Shaping a minibinder against an acyl carrier protein

Our starting design is a helical minibinder of 93 residues that rests its first, second and fourth helices against the actinorhodin polyketide synthase acyl carrier protein from Actinoplanes.

The target: MTTFTMEDLGAVLKDAAGAPETGAWNDDVLDLPFYELGYDSLALLEVSARIGRQFKIAIPDDAVVEMKTPRIAVEYINARITGA

The starting binder: SESFLDEFVERVEEKMKKRIARVEDPEEAELKRKILERFPEALKERFKENADEFDEAQKEYPNSDDWQLIMNKFSPDLTELYVEIKKEEKEKQ

In silico complex, binder last:
């Protein structure tokens, strides 16, 4: 089983769209909406595409509406890794 | 108003350009440039019937530098247009 982490998400976000506006990327922001962290849906589409290639999973492009917070995104991606 | 919609579209275009510049794979970058060639006009067309909705969004977010909040408000529309254009451009390849 491959585990996708908050650190993995942060690295892809930073590479694709830049550092978060909050300044701290840790468990304290797990439940903040991505838009409060400075990320829009187009950034999340790019991040999802990169994660799909890196972890060899299928993430539908419209899944971005389901990934409203870092916690939801990490959970969604792990579910696709283990149950896809 | 059309002025607010035009400014919104310009901000979206700016963000897309910056993200394309970070893309290392030339084929991926080319696909995204083709999407960008079509996206601004597609977005304007999508929201012409919703111009009043944009005016109300500006009132809700009176600091015009809060374009991130405005993009979030219209996230379903942005996603739908992007995915549709991307699909069409990939089918040409």
């Amino acid at each position: 089983m491959t585990t996708f982490t908050m650190e993995d998400l942060g690295a892809v976000l930073k590479d694709a769209a830049g550092a978060p506006e909050t300044g701290a990327w840790n468990d304290d922001v797990l439940d903040l909406p991505f838009y409060e962290l400075g990320y829009d849906s187009l950034a999340l589409l790019e991040v999802s595409a990169r994660i799909g290639r890196q972890f060899k999973i299928a993430i539908p492009d419209d899944a971005v509406v389901e990934m409203k917070t870092p916690r939801i995104a990490v959970e969604y991606i792990n579910a696709r890794i283990t149950g896809a | 108003s059309e002025s607010f919609l035009d400014e919104f579209v310009e901000r979206v275009e700016e963000k897309m350009k910056k993200r394309i510049a970070r893309v290392e794979d030339p084929e991926e970058a080319e696909l995204k440039r083709k999407i960008l060639e079509r996206f601004p006009e597609a977005l304007k067309e999508r929201f012409k019937e919703n111009a009043d909705e944009f005016d109300e969004a500006q009132k809700e977010y009176p600091n015009s530098d809060d374009w991130q909040l405005i993009m979030n408000k219209f996230s379903p529309d942005l996603t739908e247009l992007y995915v549709e254009i991307k699909k069409e451009e990939k089918e040409k390849q």

Every structure and outcome here is computed, not measured, so the predicted effects on binding may be mistaken.

The binder's M16, F39 and Y82 gather around the target's L42, while its fourth helix runs past the target's Y35 and L45. Binder residues R19, K32 and K86 form salt bridges with the target's D40, E46 and D61, respectively. Each trial alters the current lead, the best design so far, and every change refers to a binder position.

We begin with K86R on the binder: predicted binding falls sharply. The fourth-helix lysine pairs with the target's D61. Arginine keeps the charge, yet the complex can no longer be modelled reliably, leaving no contacts to explain why.

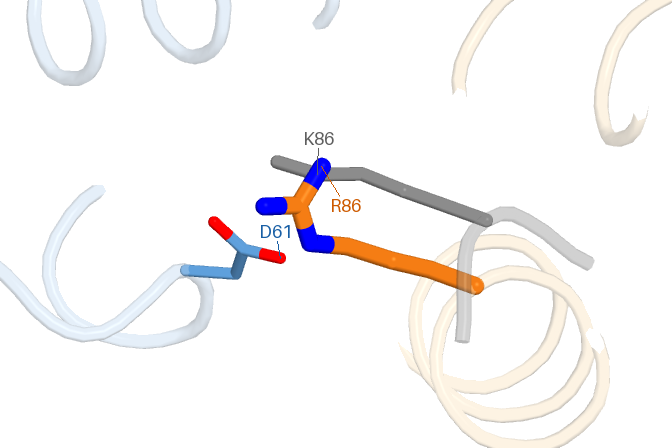
K86R beside the target's D61, with the old side chain gray, the new one orange and target residues blue. Throughout, dashed lines are the polar contacts of just the one model drawn; the discussion ignores those that don't recur across predictions.

Per the model, M16Q with P76A probably enhances recognition of the target. In the first helix, glutamine only grazes the target's L42, where methionine lay against it. In the fourth, alanine brushes the target's V65, and the neighboring binder S75 gains a backbone hydrogen bond to the target's S41. Removing proline may relax that helix, but neither change can be credited alone. Both enter the current lead.

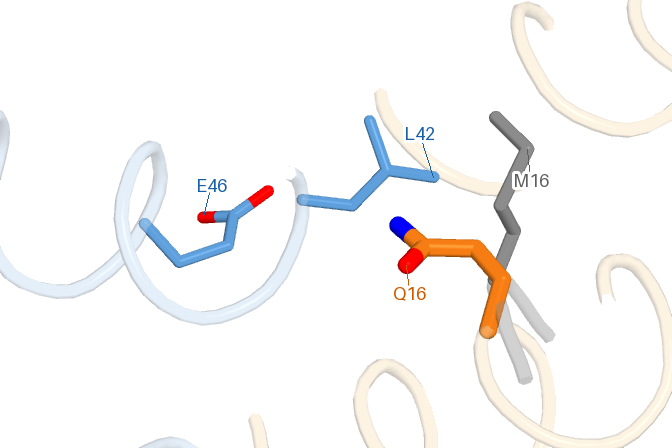
M16Q with the target's L42 and E46.

The L69A variant is predicted to bind about as strongly as the current lead. Shortening this fourth-helix side chain nearly removes its contact with the target's Y35, while binder R22 gains a hydrogen bond to the target's D15 backbone. The leucine's bulk seems dispensable, though the lead keeps it.

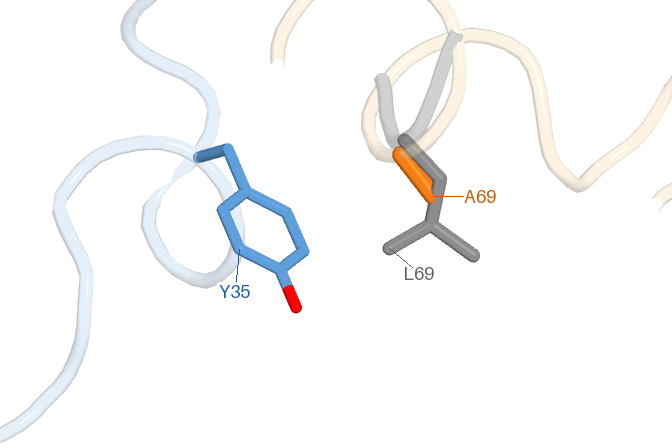
L69A with the target's Y35.

For the binder carrying Y82V, modelled association is strongly disfavored. Valine still reaches the target's L42 and L45 from the fourth helix, and adds S41, but the pose shifts. Despite new contacts elsewhere, binder F39 leaves L42 and binder R22 loses the target's K14 and A17. The large ring may help seat the whole interface.

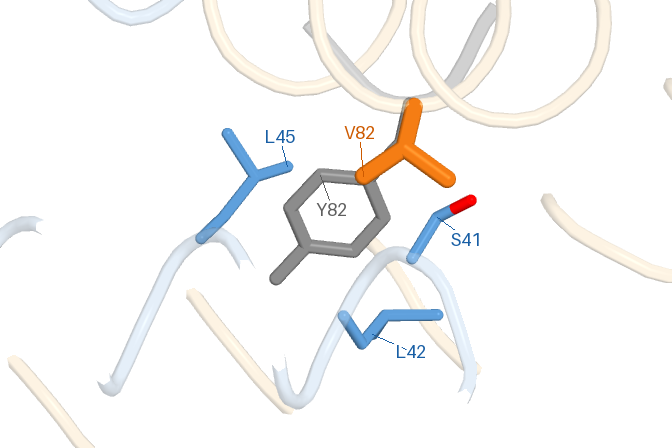
Y82V with the target's S41, L42 and L45, the old binder laid onto the new pose.

Next, E28D with Y82F: computed binding drops steeply. In the second helix, the shorter aspartate loses the salt bridge to the target's R53 yet stays near the like-charged E46. Phenylalanine preserves the contacts with L42 and L45 but lacks a hydroxyl. Either change could be responsible.

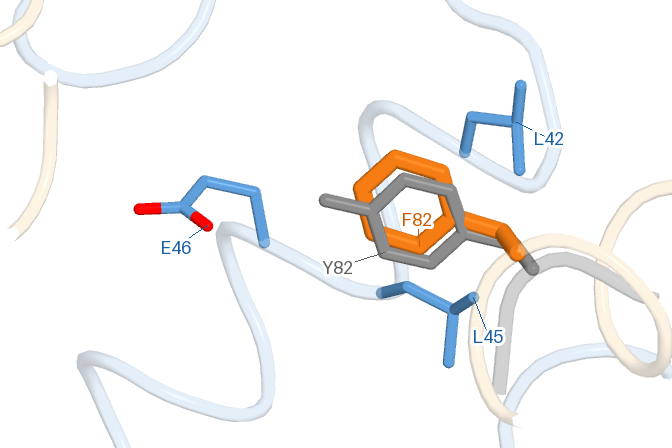
Y82F with the target's L42, L45 and E46.

The model suggests that K15R leaves recognition essentially intact. Both side chains hydrogen-bond from the first helix to the backbone of the target's G38, and arginine adds a salt bridge to D40. Exposed ion pairs often yield little, which may apply here. The lead retains lysine.

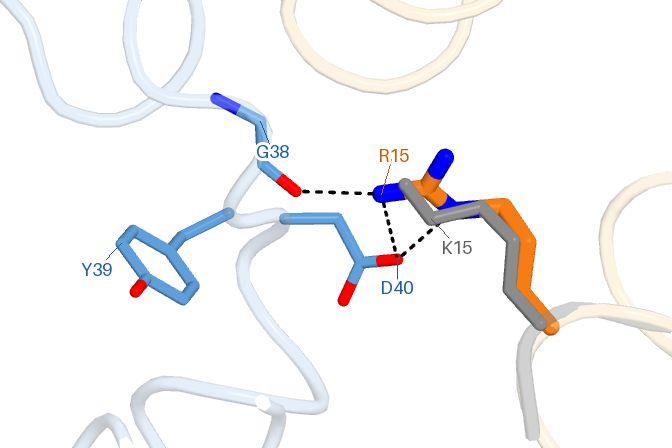
K15R with the target's G38, Y39 and D40.

With R19F, the variant is expected to bind far less strongly than the current lead. This first-helix arginine lies against the target's A17 and A43 and pairs with D40. Phenylalanine yields no dependable pose, perhaps because a rigid ring fits poorly where a flexible chain lay.

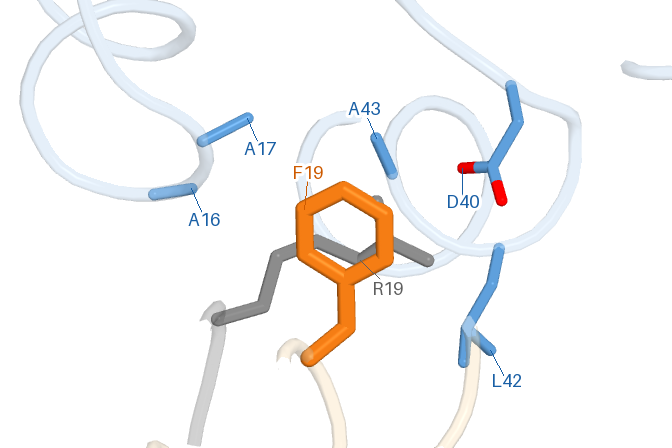
R19F with the target's A16, A17, D40, L42 and A43.

For V83R, predicted association is disfavored relative to the current lead. Valine, in the fourth helix, touches the target's L45 and D61. Arginine forms a salt bridge with D61 but gives up L45, and binder T79 loses its hydrogen bond to the target's S41. The new charge pair apparently fails to repay those losses.

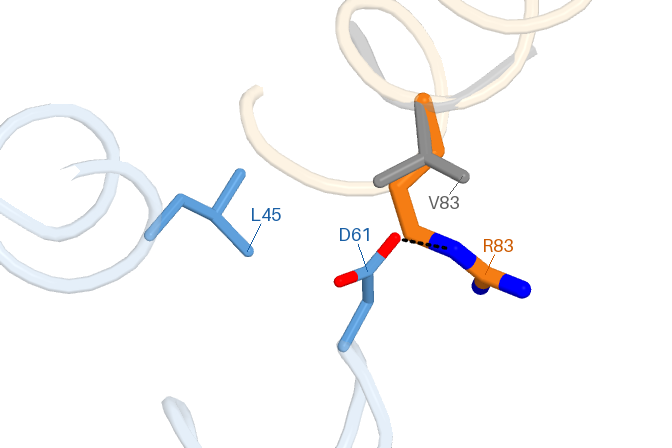
V83R with the target's L45 and D61.

Now N72R on the binder: modelled binding is down by a wide margin. Asparagine and arginine both lie against the target's Y35 from the fourth helix, so the contacts do not account for the drop.

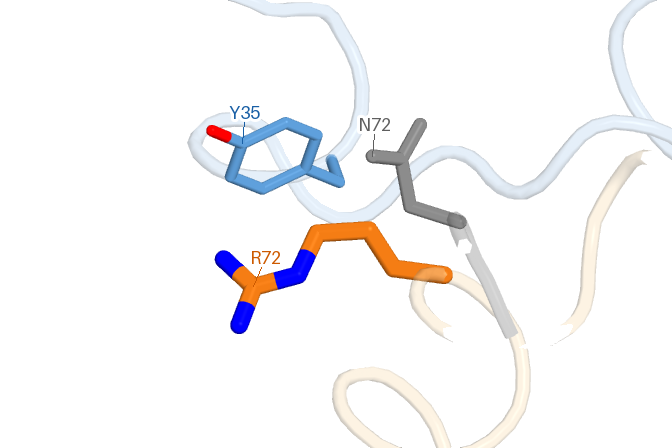
N72R with the target's Y35.

According to the model, R22W with K32Y probably impairs recognition severely. Binder R22, in the first helix, hydrogen-bonds to the target's K14 backbone and touches A17, while K32, in the second, pairs with the target's E46. With aromatic rings replacing both charges, no trustworthy complex emerges, and we cannot divide the blame.

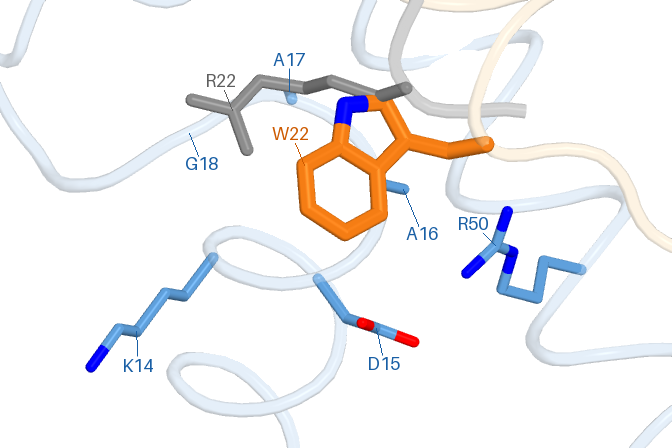
R22W with the target's K14, D15, A16, A17, G18 and R50.

The R19T variant is computed to bind much more weakly than the current lead. Again no reliable arrangement is found. Threonine may be too short to cover the target's A17 and A43 as arginine does, and its branching near the backbone suits helices poorly.

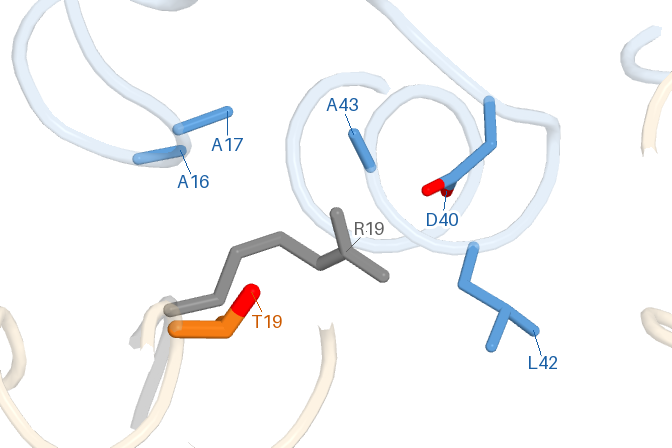
R19T with the target's A16, A17, D40, L42 and A43.

For the binder carrying K32M and L69M, association is predicted to be less favorable. Methionine at 69 maintains contact with the target's Y35, but methionine at 32 gives up the salt bridge to E46. The hydrogen bond from binder S75 to the target's S41 also disappears. The lost charge is a plausible cause, though this trial does not isolate it.

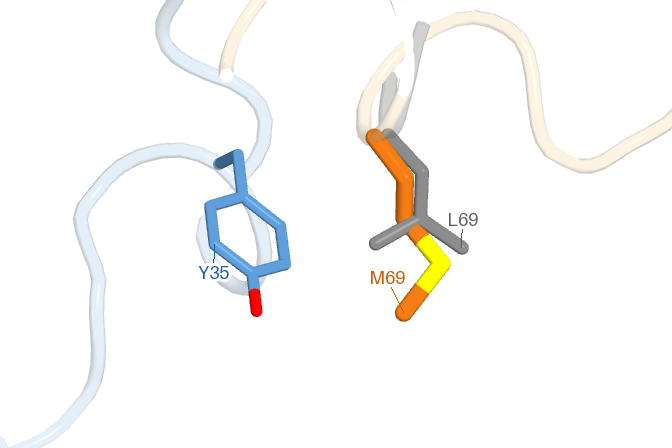
L69M with the target's Y35.

Then S75Q: predicted binding goes down. Glutamine keeps the backbone hydrogen bond to the target's S41 and presses against that serine too. Since no contact is lost, the cause is unclear, though this part of the fourth helix may have little room.

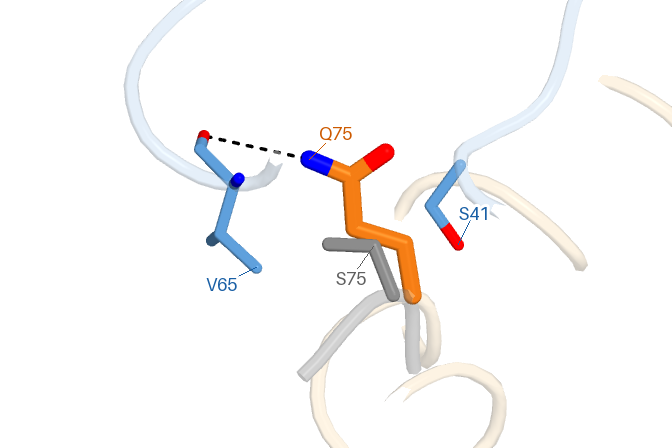
S75Q with the target's S41 and V65.

Per the model, Q68M probably improves recognition. Glutamine, in the fourth helix, touches the target's Y35 and G38. Methionine keeps these and extends along the loop to Y39 and D40, while binder Q16 settles against the target's L42. A flexible, nonpolar chain plausibly suits this aromatic stretch. M68 joins the current lead.

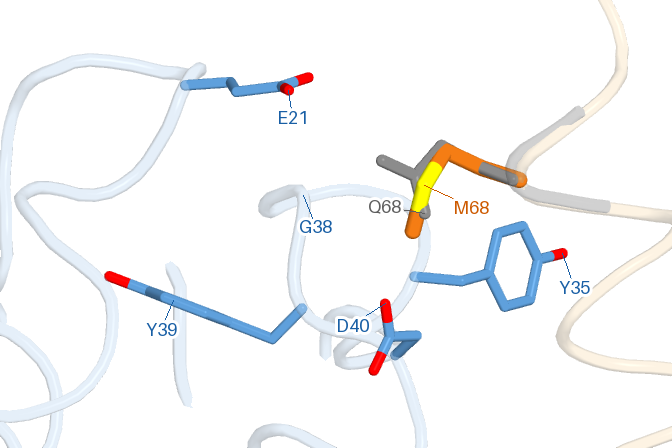
Q68M with the target's E21, Y35, G38, Y39 and D40.

The K32H variant is expected to bind less strongly than the current lead. Histidine, shorter and mostly uncharged, scarcely reaches the target's E46, and binder R19 loses the target's A17 and D40. This single change supports the idea that lysine's reach and charge matter here.

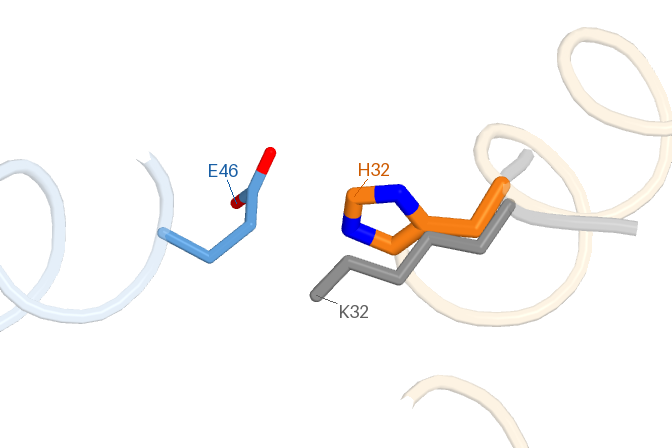
K32H with the target's E46.

With F39Y, modelled association is disfavored. The second-helix ring still meets the target's L42, but binder Q16 loses its contact there. The added hydroxyl may be unwelcome in this largely nonpolar cluster.

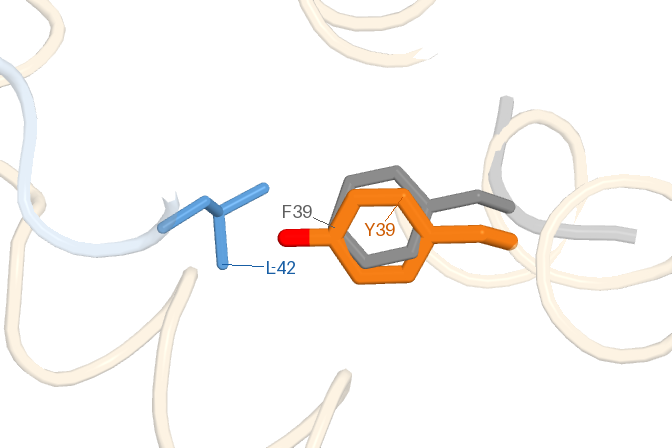
F39Y with the target's L42.

Consider R22G with E28K: computed binding falls a long way. Glycine abandons the hydrogen bonds to the target's K14 and D15 backbone and the contact with A17. Lysine trades repulsion from the target's E46 for repulsion from R50 and R53, and binder R19 slips off L42. Both changes look costly, but their effects cannot be separated.

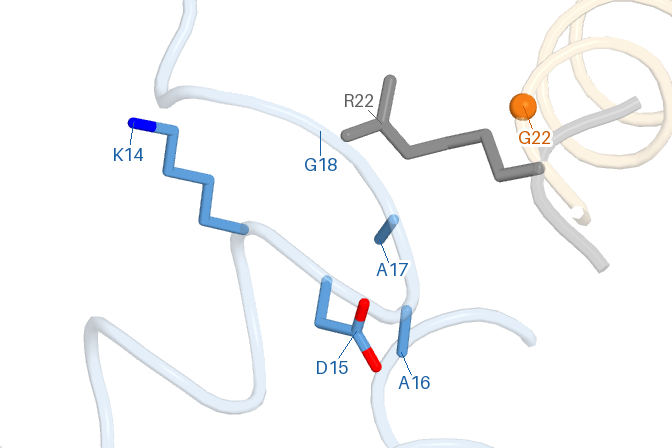
R22G with the target's K14, D15, A16, A17 and G18.

In the model, R19L probably leaves recognition much as it is. Leucine loses the salt bridge to the target's D40 but still covers A17, L42 and A43, while binder R22 gains contacts with the target's A16 and R50. Taken with phenylalanine and threonine, this suggests that fit matters more than charge at 19. The lead keeps arginine.

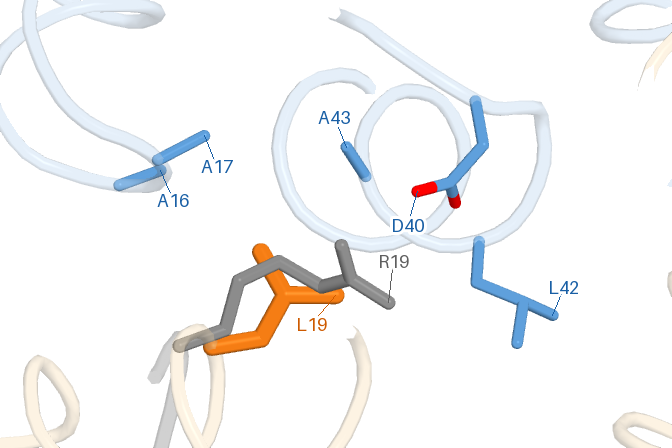
R19L with the target's A16, A17, D40, L42 and A43.

The T79V variant is predicted to bind more strongly than the current lead. Threonine hydrogen-bonds from the fourth helix to the target's S41. Valine, similar in shape but nonpolar, instead nestles among S41, L45, D61 and V64, and binder L78 gains contact with the target's L42. Snug packing seems worth more than the hydrogen bond, and V79 is carried forward.

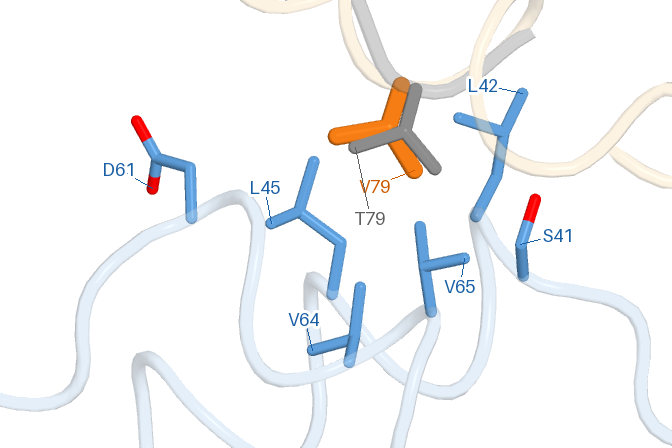
T79V with the target's S41, L42, L45, D61, V64 and V65.

That makes the design with M16Q, Q68M, P76A and T79V the best overall, with a confidently modelled interface and predicted binding far better than at the start.

The final binder: SESFLDEFVERVEEKQKKRIARVEDPEEAELKRKILERFPEALKERFKENADEFDEAQKEYPNSDDWMLIMNKFSADLVELYVEIKKEEKEKQ

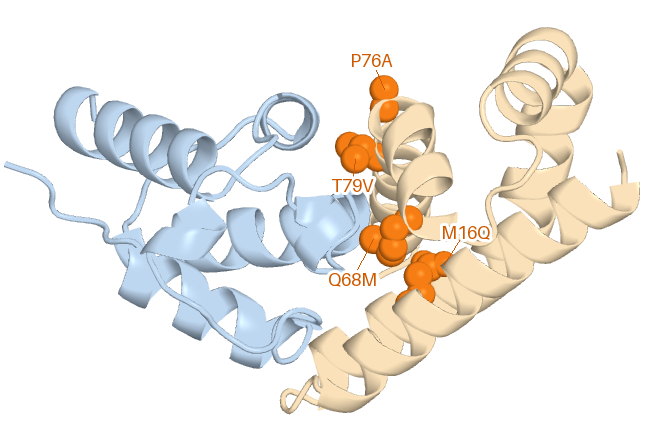
The final complex, with the target pale blue, the binder pale orange and side chains that differ from the start as orange spheres.

So what does this target want? The predictions favor a well-fitted, largely nonpolar core, with binder F39 and Y82 against the target's L42, and valines at 79 and 83 toward its L45, V64 and D61. They favor methionine at binder position 68, along the target's Y35 to D40, and arginine or leucine at 19, over its A17 and A43. Q16 and A76 are supported only as a pair.

Around that core, the predictions favor keeping the binder's lysines at 32 and 86, serine at 75 and asparagine at 72. Keeping R22 against the target's backbone and E28 also looks prudent, though neither is tested alone. They argue against valine at 82, a hydroxyl on the ring at 39, and phenylalanine or threonine at 19. Nor do they reward extra salt bridges for their own sake, since those added at 15 and 83 bring no predicted gain.